The target is bacteriophage lambda head decoration protein D.

Target sequence: MAIGTSEGSSVFIGPVTAATDQATLEGLTYVEIGSVESIGEFGPQAQDVTFTPLKGPSVQHLKGAVDNGMLPIVCARDPLDAGQIALAAAAATKYEYAIKIVLADEADANDTPTTFYGRGPIFSARNNVGGANDVTKRTFNAGLNVFFEEPSEAVA

Starting binder sequence: SRLEELRHRLRSYIKLLVMWGFPPEKNPEGIENAKEFAGSEAFRIAIRNMASVMREIKEEEKKEEENQ

This is the structural model for those sequences.
């Protein structure tokens, strides 16, 4: 089956890095973020720059700057989870950290899953204390100033 | 098992220290990061939690040995 769900996806934080290439990001040591409830929308989006030529037939669309977006990571708060500790510590600094996301979309258990690599600052570590019956949640937001996709591959 | 869970958590803390650049003699690229985090509350929490997990592992290993 080639179609997977978002369930079982994993998010990781790595060290401070200035890396601009995928190979370097792949070689870093990553810590998994535990108890992740959801990962928001991420990935490159070019801005649509439009103009209407005075003598042209129609509105023209030009590609502007690419923005890889912000990565929201919503967790059930776990003060003992090494990944959440790392994200909270990173949020207190101005540095850029390696980020890795692994989907659970491999067609065969022996295939590699789709993996994303990025680099960016951690902008926030916010708590949401709900009512008496709610799990306390923690939301982290990571910028993606560098972003690469390594597609799922069948392993021979 | 409880022991497998504890060992997994310990490995995660070890990776966290490596990510932060510890030990600095084996992680020369991480020396500036290690200096940054060595005095931090996050480092103190990680060290305390790691020590607690190590104690629980020893206790669980003793229980399994006594059940042999």
């Amino acid at each position: 089956m080639a179609i997977g769900t978002s369930e079982g996806s994993s998010v990781f934080i790595g060290p401070v890095t200035a890396a601009t290439d995928q190979a370097t990001l792949e070689g870093l040591t990553y810590v998994e973020i535990g108890s992740v409830e959801s990962i928001g929308e991420f990935g490159p989006q070019a801005q649509d720059v439009t103009f209407t030529p005075l003598k042209g037939p129609s509105v023209q669309h030009l590609k502007g700057a690419v923005d890889n977006g912000m990565l929201p990571i919503v967790c059930a708060r776990d003060p003992l989870d090494a990944g959440q500790i790392a994200l909270a510590a990173a949020a207190a600094t101005k540095y850029e950290y390696a980020i890795k996301i692994v989907l659970a979309d491999e067609a065969d258990a022996n295939d590699t899953p789709t993996t994303f690599y990025g680099r960016g600052p951690i902008f926030s570590a916010r708590n949401n204390v709900g009512g008496a019956n709610d799990v306390t949640k923690r939301t982290f937001n990571a910028g993606l100033n560098v972003f690469f996709e390594e597609p799922s591959e069948a392993v021979a | 098992s409880r022991l497998e869970e504890l060992r997994h958590r310990l490995r995660s803390y070890i990776k966290l220290l490596v990510m932060w650049g510890f030990p600095p003699e084996k992680n020369p690229e991480g020396i500036e990061n290690a200096k940054e985090f060595a005095g931090s509350e996050a480092f103190r929490i990680a060290i305390r939690n790691m020590a607690s997990v190590m104690r629980e592992i020893k206790e669980e290993e003793k229980k399994e040995e006594e059940n042999q």

All structures and effects described here are model-based predictions, untested by experiment.

## Trial 1: Glu60Gln

The binder with Glu60Gln is predicted to roughly match the starting design. Position 60, in the binder's third helix, makes no lasting contact with the target as either an acid or an amide, which probably explains why its charge matters so little. The starting design remains the parent sequence, the best so far and the basis for the next trial.

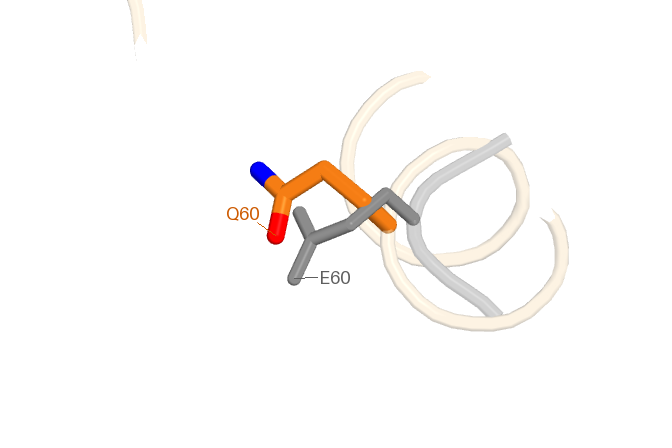
Glu60Gln, with the old side chain in gray and the new in orange; target residues, blue in other close-ups, are too distant to appear. Throughout, dashed lines are the polar contacts of just the one model drawn; the text follows the consensus of the predictions, so the two can differ.

## Trial 2: Tyr13Arg/Glu36Phe

With Tyr13Arg/Glu36Phe, the binder is expected to bind less readily. In the parent sequence, Tyr13 of helix 1 hydrogen-bonds to the backbone of target Leu80 and rests against Ala82, while Glu36 of helix 2 lies against target Tyr95. The variant cannot be placed reliably on the target. Disturbing either site could be responsible, and both mutations are dropped.

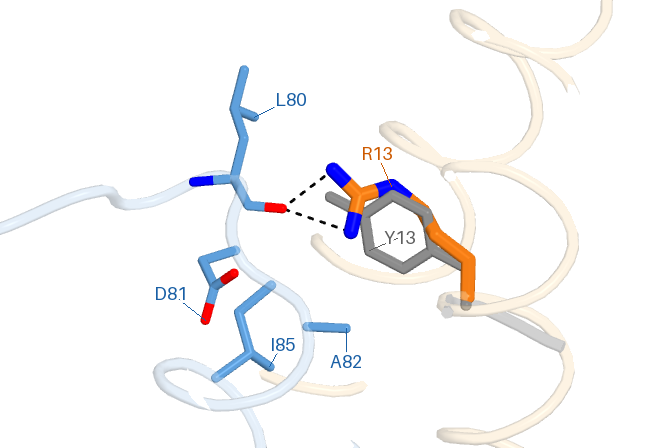
Tyr13Arg beside target Leu80, Asp81, Ala82 and Ile85.

## Trial 3: Lys15Arg/Leu16Glu/Ile45Thr

The modelled interface after Lys15Arg/Leu16Glu/Ile45Thr is plausibly far less stable. Originally, binder Lys15 meets target Thr29, binder Leu16 covers target Ala82 and Ala86, and binder Ile45 grazes target Ile85. No dependable arrangement emerges for the variant. Burying a carboxylate against alanine methyl groups is a likely cost, although the three mutations are not separated. None is kept.

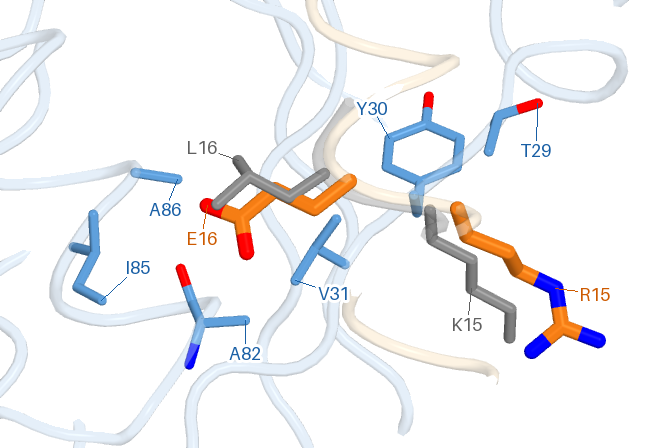
Leu16Glu and Lys15Arg laid onto the parent's pose, near target Thr29, Tyr30, Val31, Ala82, Ile85 and Ala86.

## Trial 4: Ala46Leu

Carrying Ala46Leu, the binder is predicted to bind better than the parent sequence. Neither residue at this helix 3 position steadily touches the target, yet helix 1 gains contacts: binder Tyr13 with target Leu80, binder Lys15 with target Val31, and binder Leu16 with target Ile85. The larger side chain may adjust how the binder's helices fit together and so present helix 1 more favorably. Leu46 is carried forward.

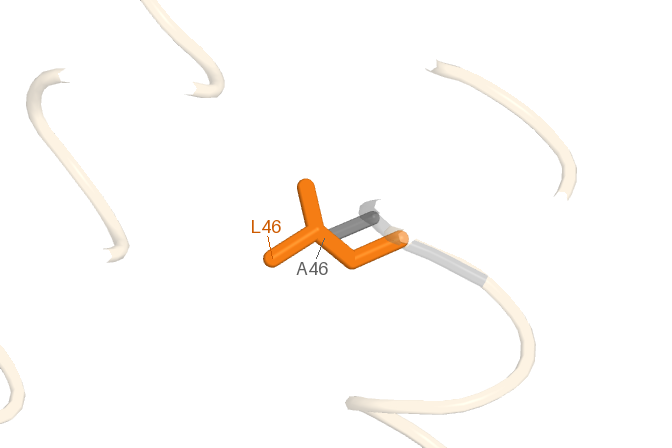
Ala46Leu, with no target residue near enough to draw.

## Trial 5: Arg9Met

The binder with Arg9Met underperforms the parent sequence in the predictions. Arg9, in helix 1, leans on target Leu80, whereas the methionine variant has no well-defined placement. Methionine could in principle supply similar nonpolar contact, so the loss may involve arginine's charged, hydrogen-bonding tip. That tip pairs with target Asp78 in the starting design, though not in the current parent. Arg9 stays.

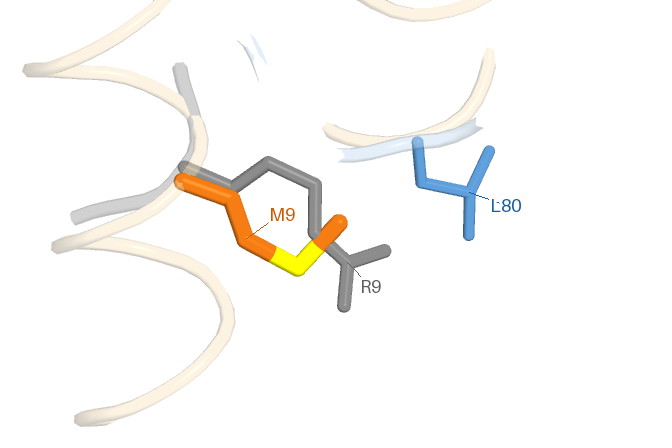
Arg9Met next to target Leu80.

## Trial 6: Arg9Leu/Ser12Gly/Tyr13Phe

After Arg9Leu/Ser12Gly/Tyr13Phe, the binder is expected to bind much less readily. All three original residues face the target around Leu80 and Ala82; where their replacements sit is uncertain. Phenylalanine lacks the hydroxyl with which tyrosine can bond to the target backbone, leucine removes a charge, and glycine tends to loosen a helix. Any of these may contribute, and the set is discarded.

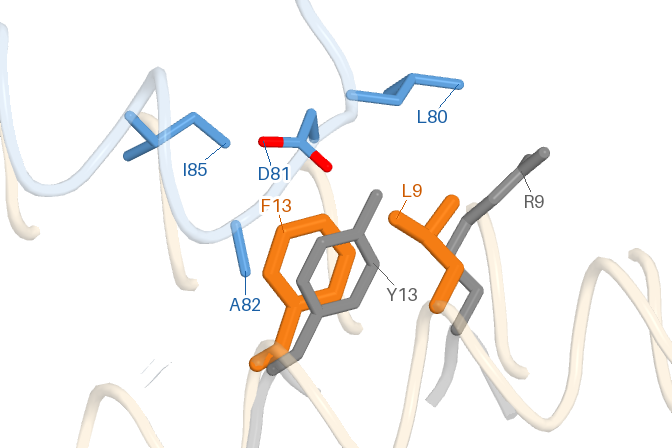
Tyr13Phe and Arg9Leu with target Leu80, Asp81, Ala82 and Ile85.

## Trial 7: Lys62Ala

The computed interface after Lys62Ala is plausibly about as stable as before. Neither lysine nor alanine engages the target from this position late in helix 3. Together with Glu60Gln, this suggests that the end of the helix contributes little to recognition. The parent sequence is unchanged.

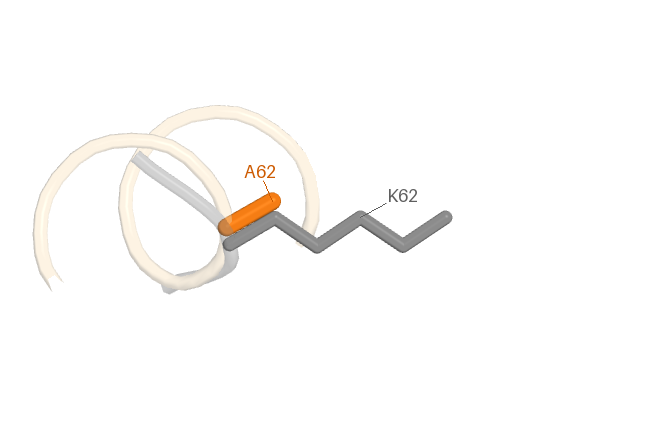
Lys62Ala, with no target residue within drawing range.

## Trial 8: Ser12Phe

Carrying Ser12Phe, the binder is predicted to bind far worse than the parent sequence. Ser12 in helix 1 only brushes target Ala82, but with phenylalanine there the complex has no reliable geometry. A light contact need not mean spare room: the serine may occupy a gap too narrow for an aromatic ring. Serine is retained.

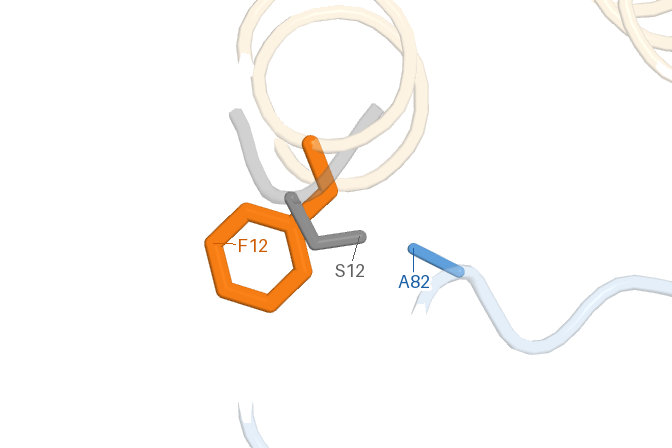
Ser12Phe facing target Ala82.

## Trial 9: Lys15Pro

The binder with Lys15Pro is predicted to underperform the parent sequence. Binder Lys15 lies along target Thr29 and Val31 and hydrogen-bonds to the backbone of target Tyr30; the proline's contacts cannot be assigned with confidence. Proline lacks the amide hydrogen needed within a helix, so it may distort helix 1 and displace neighboring side chains. The mutation is rejected.

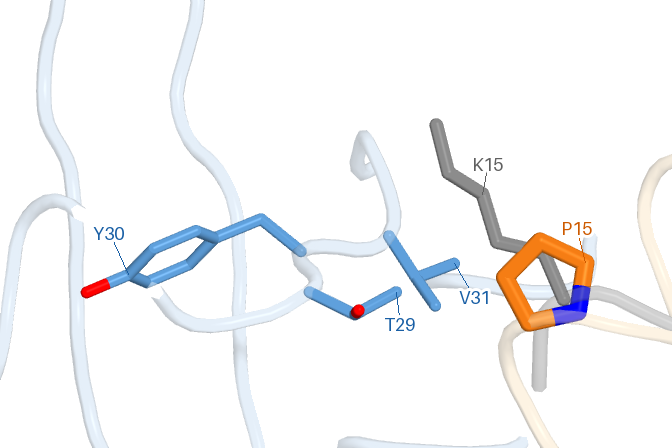
Lys15Pro alongside target Thr29, Tyr30 and Val31.

## Trial 10: Ile45Trp

With Ile45Trp, the binder is expected to bind less readily. Ile45 in helix 3 skims target Pro79 and Ile85, while tryptophan presses against both and reaches target Leu80. However, binder Ala42 loses its contact with target Ala89. The bulky ring may prop that part of the helix away, gaining local contact at the expense of overall fit. Ile45 stays.

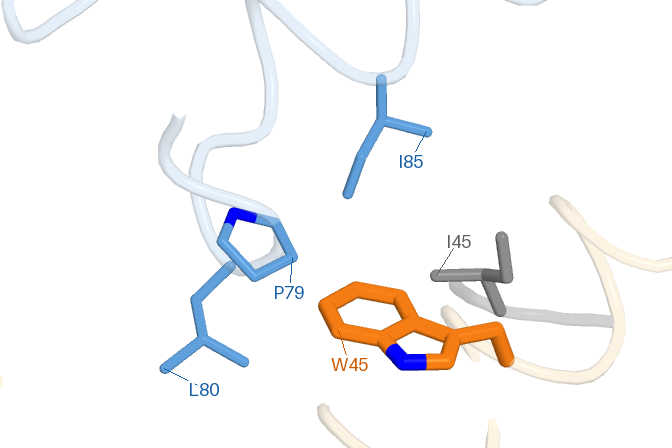
Ile45Trp against target Pro79, Leu80 and Ile85.

## Trial 11: Lys15Thr/Trp20Tyr/Gly30Ala

The modelled interface after Lys15Thr/Trp20Tyr/Gly30Ala is plausibly far more stable. In helix 1, Thr15 keeps the contact with target Val31 but gives up those with Thr29 and Tyr30. Binder Tyr20 only grazes target Ala86 and Ala89, where tryptophan rested on Ala89 and Tyr97. In helix 2, Ala30 sets a methyl group against target Val16, which glycine did not steadily touch.

Elsewhere, binder Pro24, Glu29 and Asn33 gain contacts with target Pro15, Tyr95 and Tyr97, respectively, while binder Leu16 loses target Ile85 and binder Ala42 loses target Ala89. A smaller ring and a helix-favoring alanine may let helix 2 settle closer, but no single mutation can take the credit. All three enter the parent sequence.

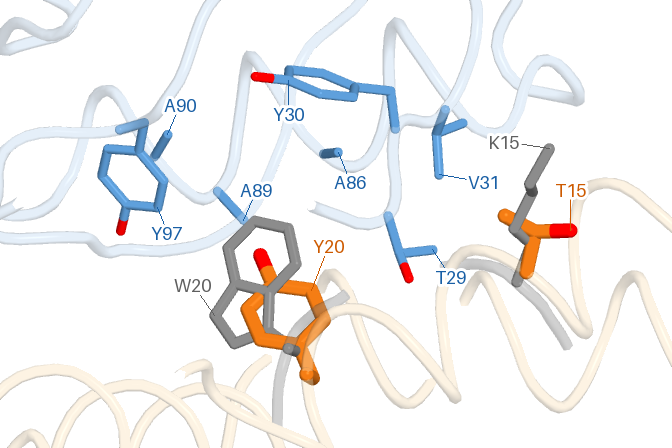
Lys15Thr and Trp20Tyr among target residues including Thr29, Val31, Ala86, Ala89 and Tyr97.

## Trial 12: Ala42Glu/Ile45Gln

Carrying Ala42Glu/Ile45Gln, the binder is predicted to bind far worse than the parent sequence. In helix 3, Ala42 lightly touches target Ile85 and Ala89, and Ile45 lightly touches target Pro79 and Ile85. The variant finds no convincing placement. These nonpolar target side chains probably cannot compensate glutamate or glutamine for shedding water. Neither mutation is kept.

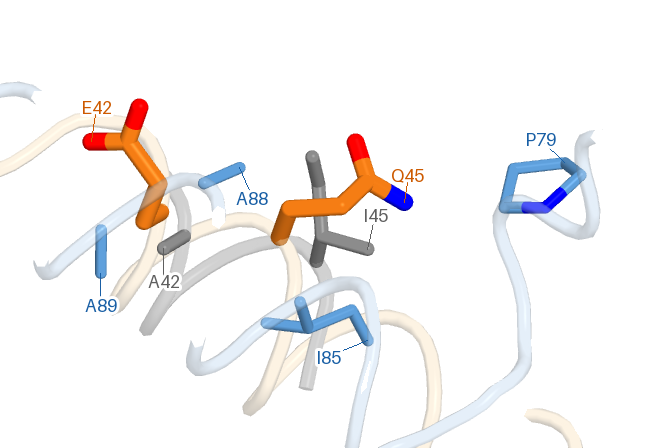
Ala42Glu and Ile45Gln near target Pro79, Ile85, Ala88 and Ala89.

## Trial 13: Met19Ser

The binder with Met19Ser falls far short of the parent sequence in predicted binding. Met19 extends from helix 1 onto Gly14 and Pro15 in a target strand, and the serine variant's position on the target is unresolved. A long, flexible, nonpolar side chain can mold itself to such a surface, which a short, polar one probably cannot reach. Met19 is retained.

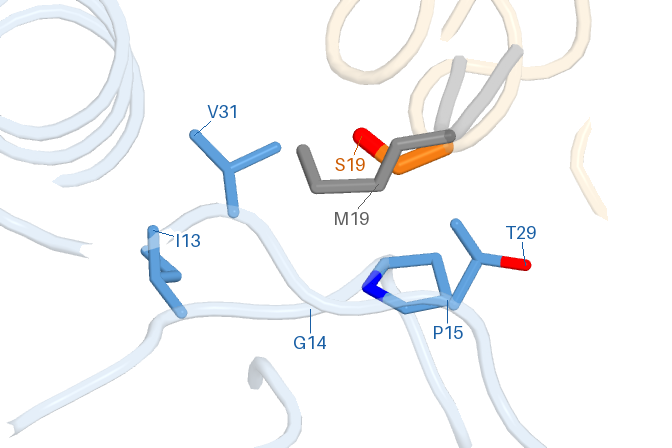
Met19Ser with target Ile13, Gly14, Pro15, Thr29 and Val31.

## Trial 14: Pro28Glu/Lys58Ala

With Pro28Glu/Lys58Ala, the binder is expected to bind more readily. Neither position holds a steady contact with the target before or after. Nevertheless, binder Leu16 exchanges target Val31 for Ile85, and binder Met19 adds target Ile13 and Tyr30. Replacing a proline in helix 2 might ease the fold, but the effect appears indirect and cannot be separated from the change in helix 3. Both mutations are carried forward.

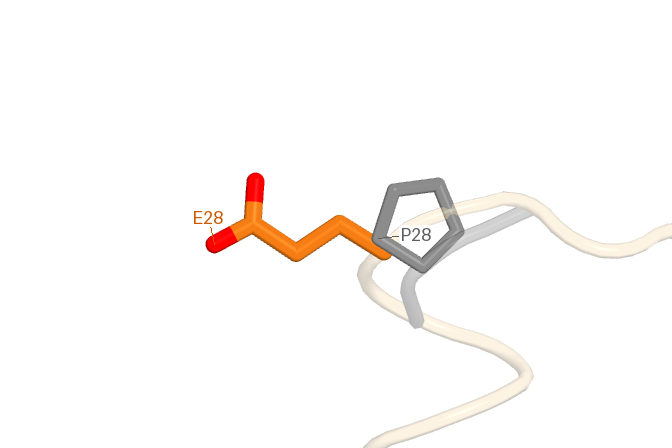
Pro28Glu, with no target residue close enough to show.

## Trial 15: Tyr13Phe/Phe37Ala

The computed interface after Tyr13Phe/Phe37Ala is plausibly far less stable. Binder Phe13 still lies against target Leu80 and Ala82 but loses the backbone hydrogen bond, and Ala37 in helix 2 no longer reaches target Ala89. The contacts that binder Leu16 and Met19 gained in the previous trial also disappear.

Binder Arg9 recovers its salt bridge to target Asp78 and its hydrogen bond to the Leu80 backbone, apparently without making up the difference. The missing hydroxyl, the missing ring or both may be responsible, and the parent sequence stands.

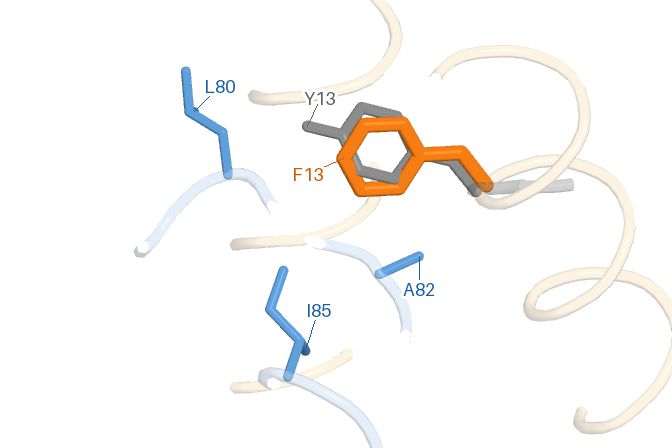
Tyr13Phe beside target Leu80, Ala82 and Ile85.

## Trial 16: Tyr20His/Glu29Arg/Asn33Tyr

Carrying Tyr20His/Glu29Arg/Asn33Tyr, the binder is predicted to bind far worse than the parent sequence. By now, binder Tyr20 contacts target Ala86 and Tyr97 and hydrogen-bonds to the Ala86 backbone; the shorter histidine keeps only Tyr97. Binder Arg29 scarcely reaches target Tyr95, against which glutamate rested.

Binder Tyr33 preserves asparagine's contacts with target Val16, Tyr95 and Tyr97, including the hydrogen bond to Tyr97, but nearby binder Ala30 loses Val16. The lost backbone bond, the charge reversal and crowding by the new ring are all possible causes. The set is discarded.

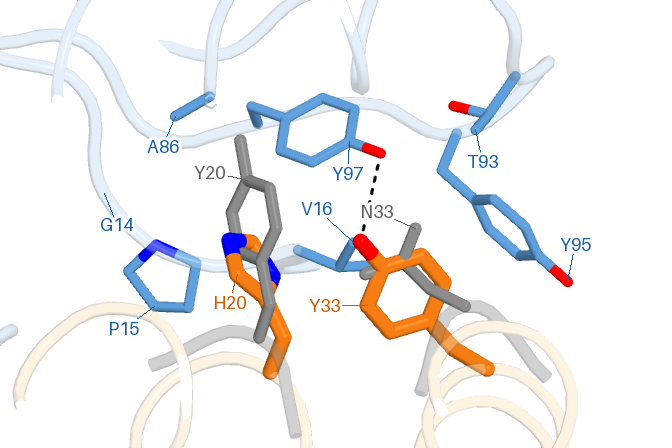
Tyr20His and Asn33Tyr among target residues including Val16, Ala86, Tyr95 and Tyr97.

## Trial 17: Arg9Lys/Leu16Phe

The binder with Arg9Lys/Leu16Phe is predicted to underperform the parent sequence by a wide margin. Binder Lys9 grazes target Leu80 as arginine did, and binder Phe16 meets target Ala82, Ile85 and Ala86 as leucine did. The contacts therefore do not explain the result. A flat ring may fit less well than a branched chain, or lysine may be a poor substitute for arginine. Neither mutation is adopted.

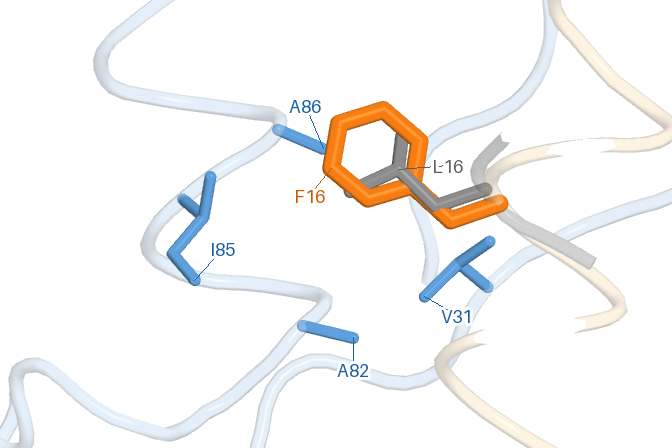
Leu16Phe with target Val31, Ala82, Ile85 and Ala86.

## Trial 18: Glu29Lys

After Glu29Lys, the binder is expected to bind much less readily. Lysine loses glutamate's contact with target Tyr95, and the binder shifts on the target. Binder Leu16 leaves target Ile85 and Ala86 for Val31, and binder Met19 loses target Ile13, although binder Arg9 pairs with target Asp78 and binder Val18 meets target Thr29.

Arginine at position 29 also accompanied a large predicted loss, which suggests that positive charge is unfavorable here, even though the glutamate has no modelled salt bridge to the target. Glu29 stays.

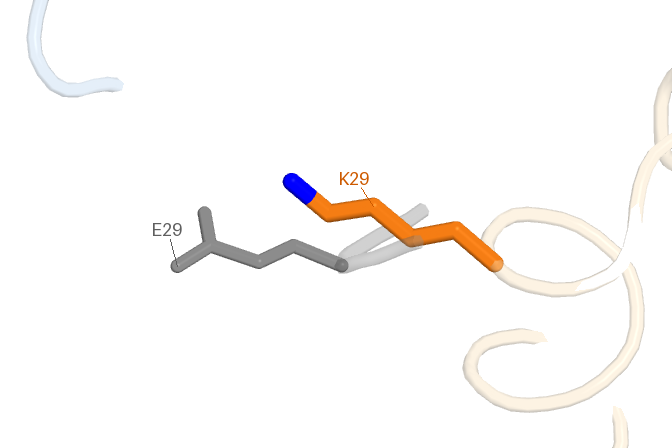
Glu29Lys, with the parent binder laid onto the new pose and no target residue near enough to draw.

## The final design

The best design is the one from trial 14, carrying Lys15Thr/Trp20Tyr/Pro28Glu/Gly30Ala/Ala46Leu/Lys58Ala. It is predicted to bind far better than the starting design, with a confidently modelled interface.

Final binder sequence: SRLEELRHRLRSYITLLVMYGFPPEKNEEAIENAKEFAGSEAFRILIRNMASVMREIAEEEKKEEENQ

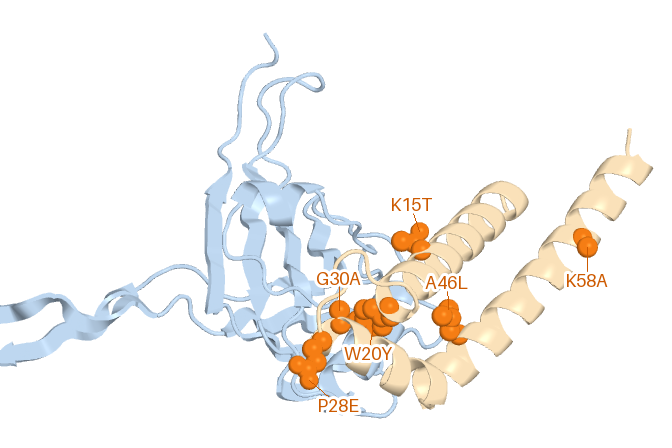
The final complex, with the target in pale blue, the binder in pale orange and the side chains that differ from the start as orange spheres.

## What the predictions favor

The predictions favor a nonpolar center on binder helix 1, with leucine at 16 against target Ala82, Ile85 and Ala86, and methionine at 19 across target Ile13, Gly14, Pro15, Tyr30 and Val31. Tyrosines at binder positions 13 and 20 flank it, combining ring contacts with hydrogen bonds to the target backbone. Arginine is preferred at 9 and a small residue at 12, while threonine suffices at 15.

In helix 2, the favored design places a small Ala30 on target Val16, sets Glu29, Asn33 and Glu36 around the target's Tyr95 and Tyr97, and rests Phe37 on target Ala89. In the preceding binder loop, Pro24 meets target Pro15, and Glu25 hydrogen-bonds to target Thr17 and the Ala18 backbone, although neither position was varied. Helix 3 fares best with modest nonpolar residues at 42 and 45, and with leucine at 46 apparently helping indirectly.

The predictions disfavor bulky rings at binder positions 12 and 45, proline at 15, a short polar residue at 19 and positive charge at 29. With less certainty, because the mutations came in combinations, they also disfavor charged or polar residues at 16, 42 and 45, and the loss of either tyrosine's hydrogen bond. An added salt bridge or a larger local contact does not by itself improve predicted binding when the surrounding fit suffers.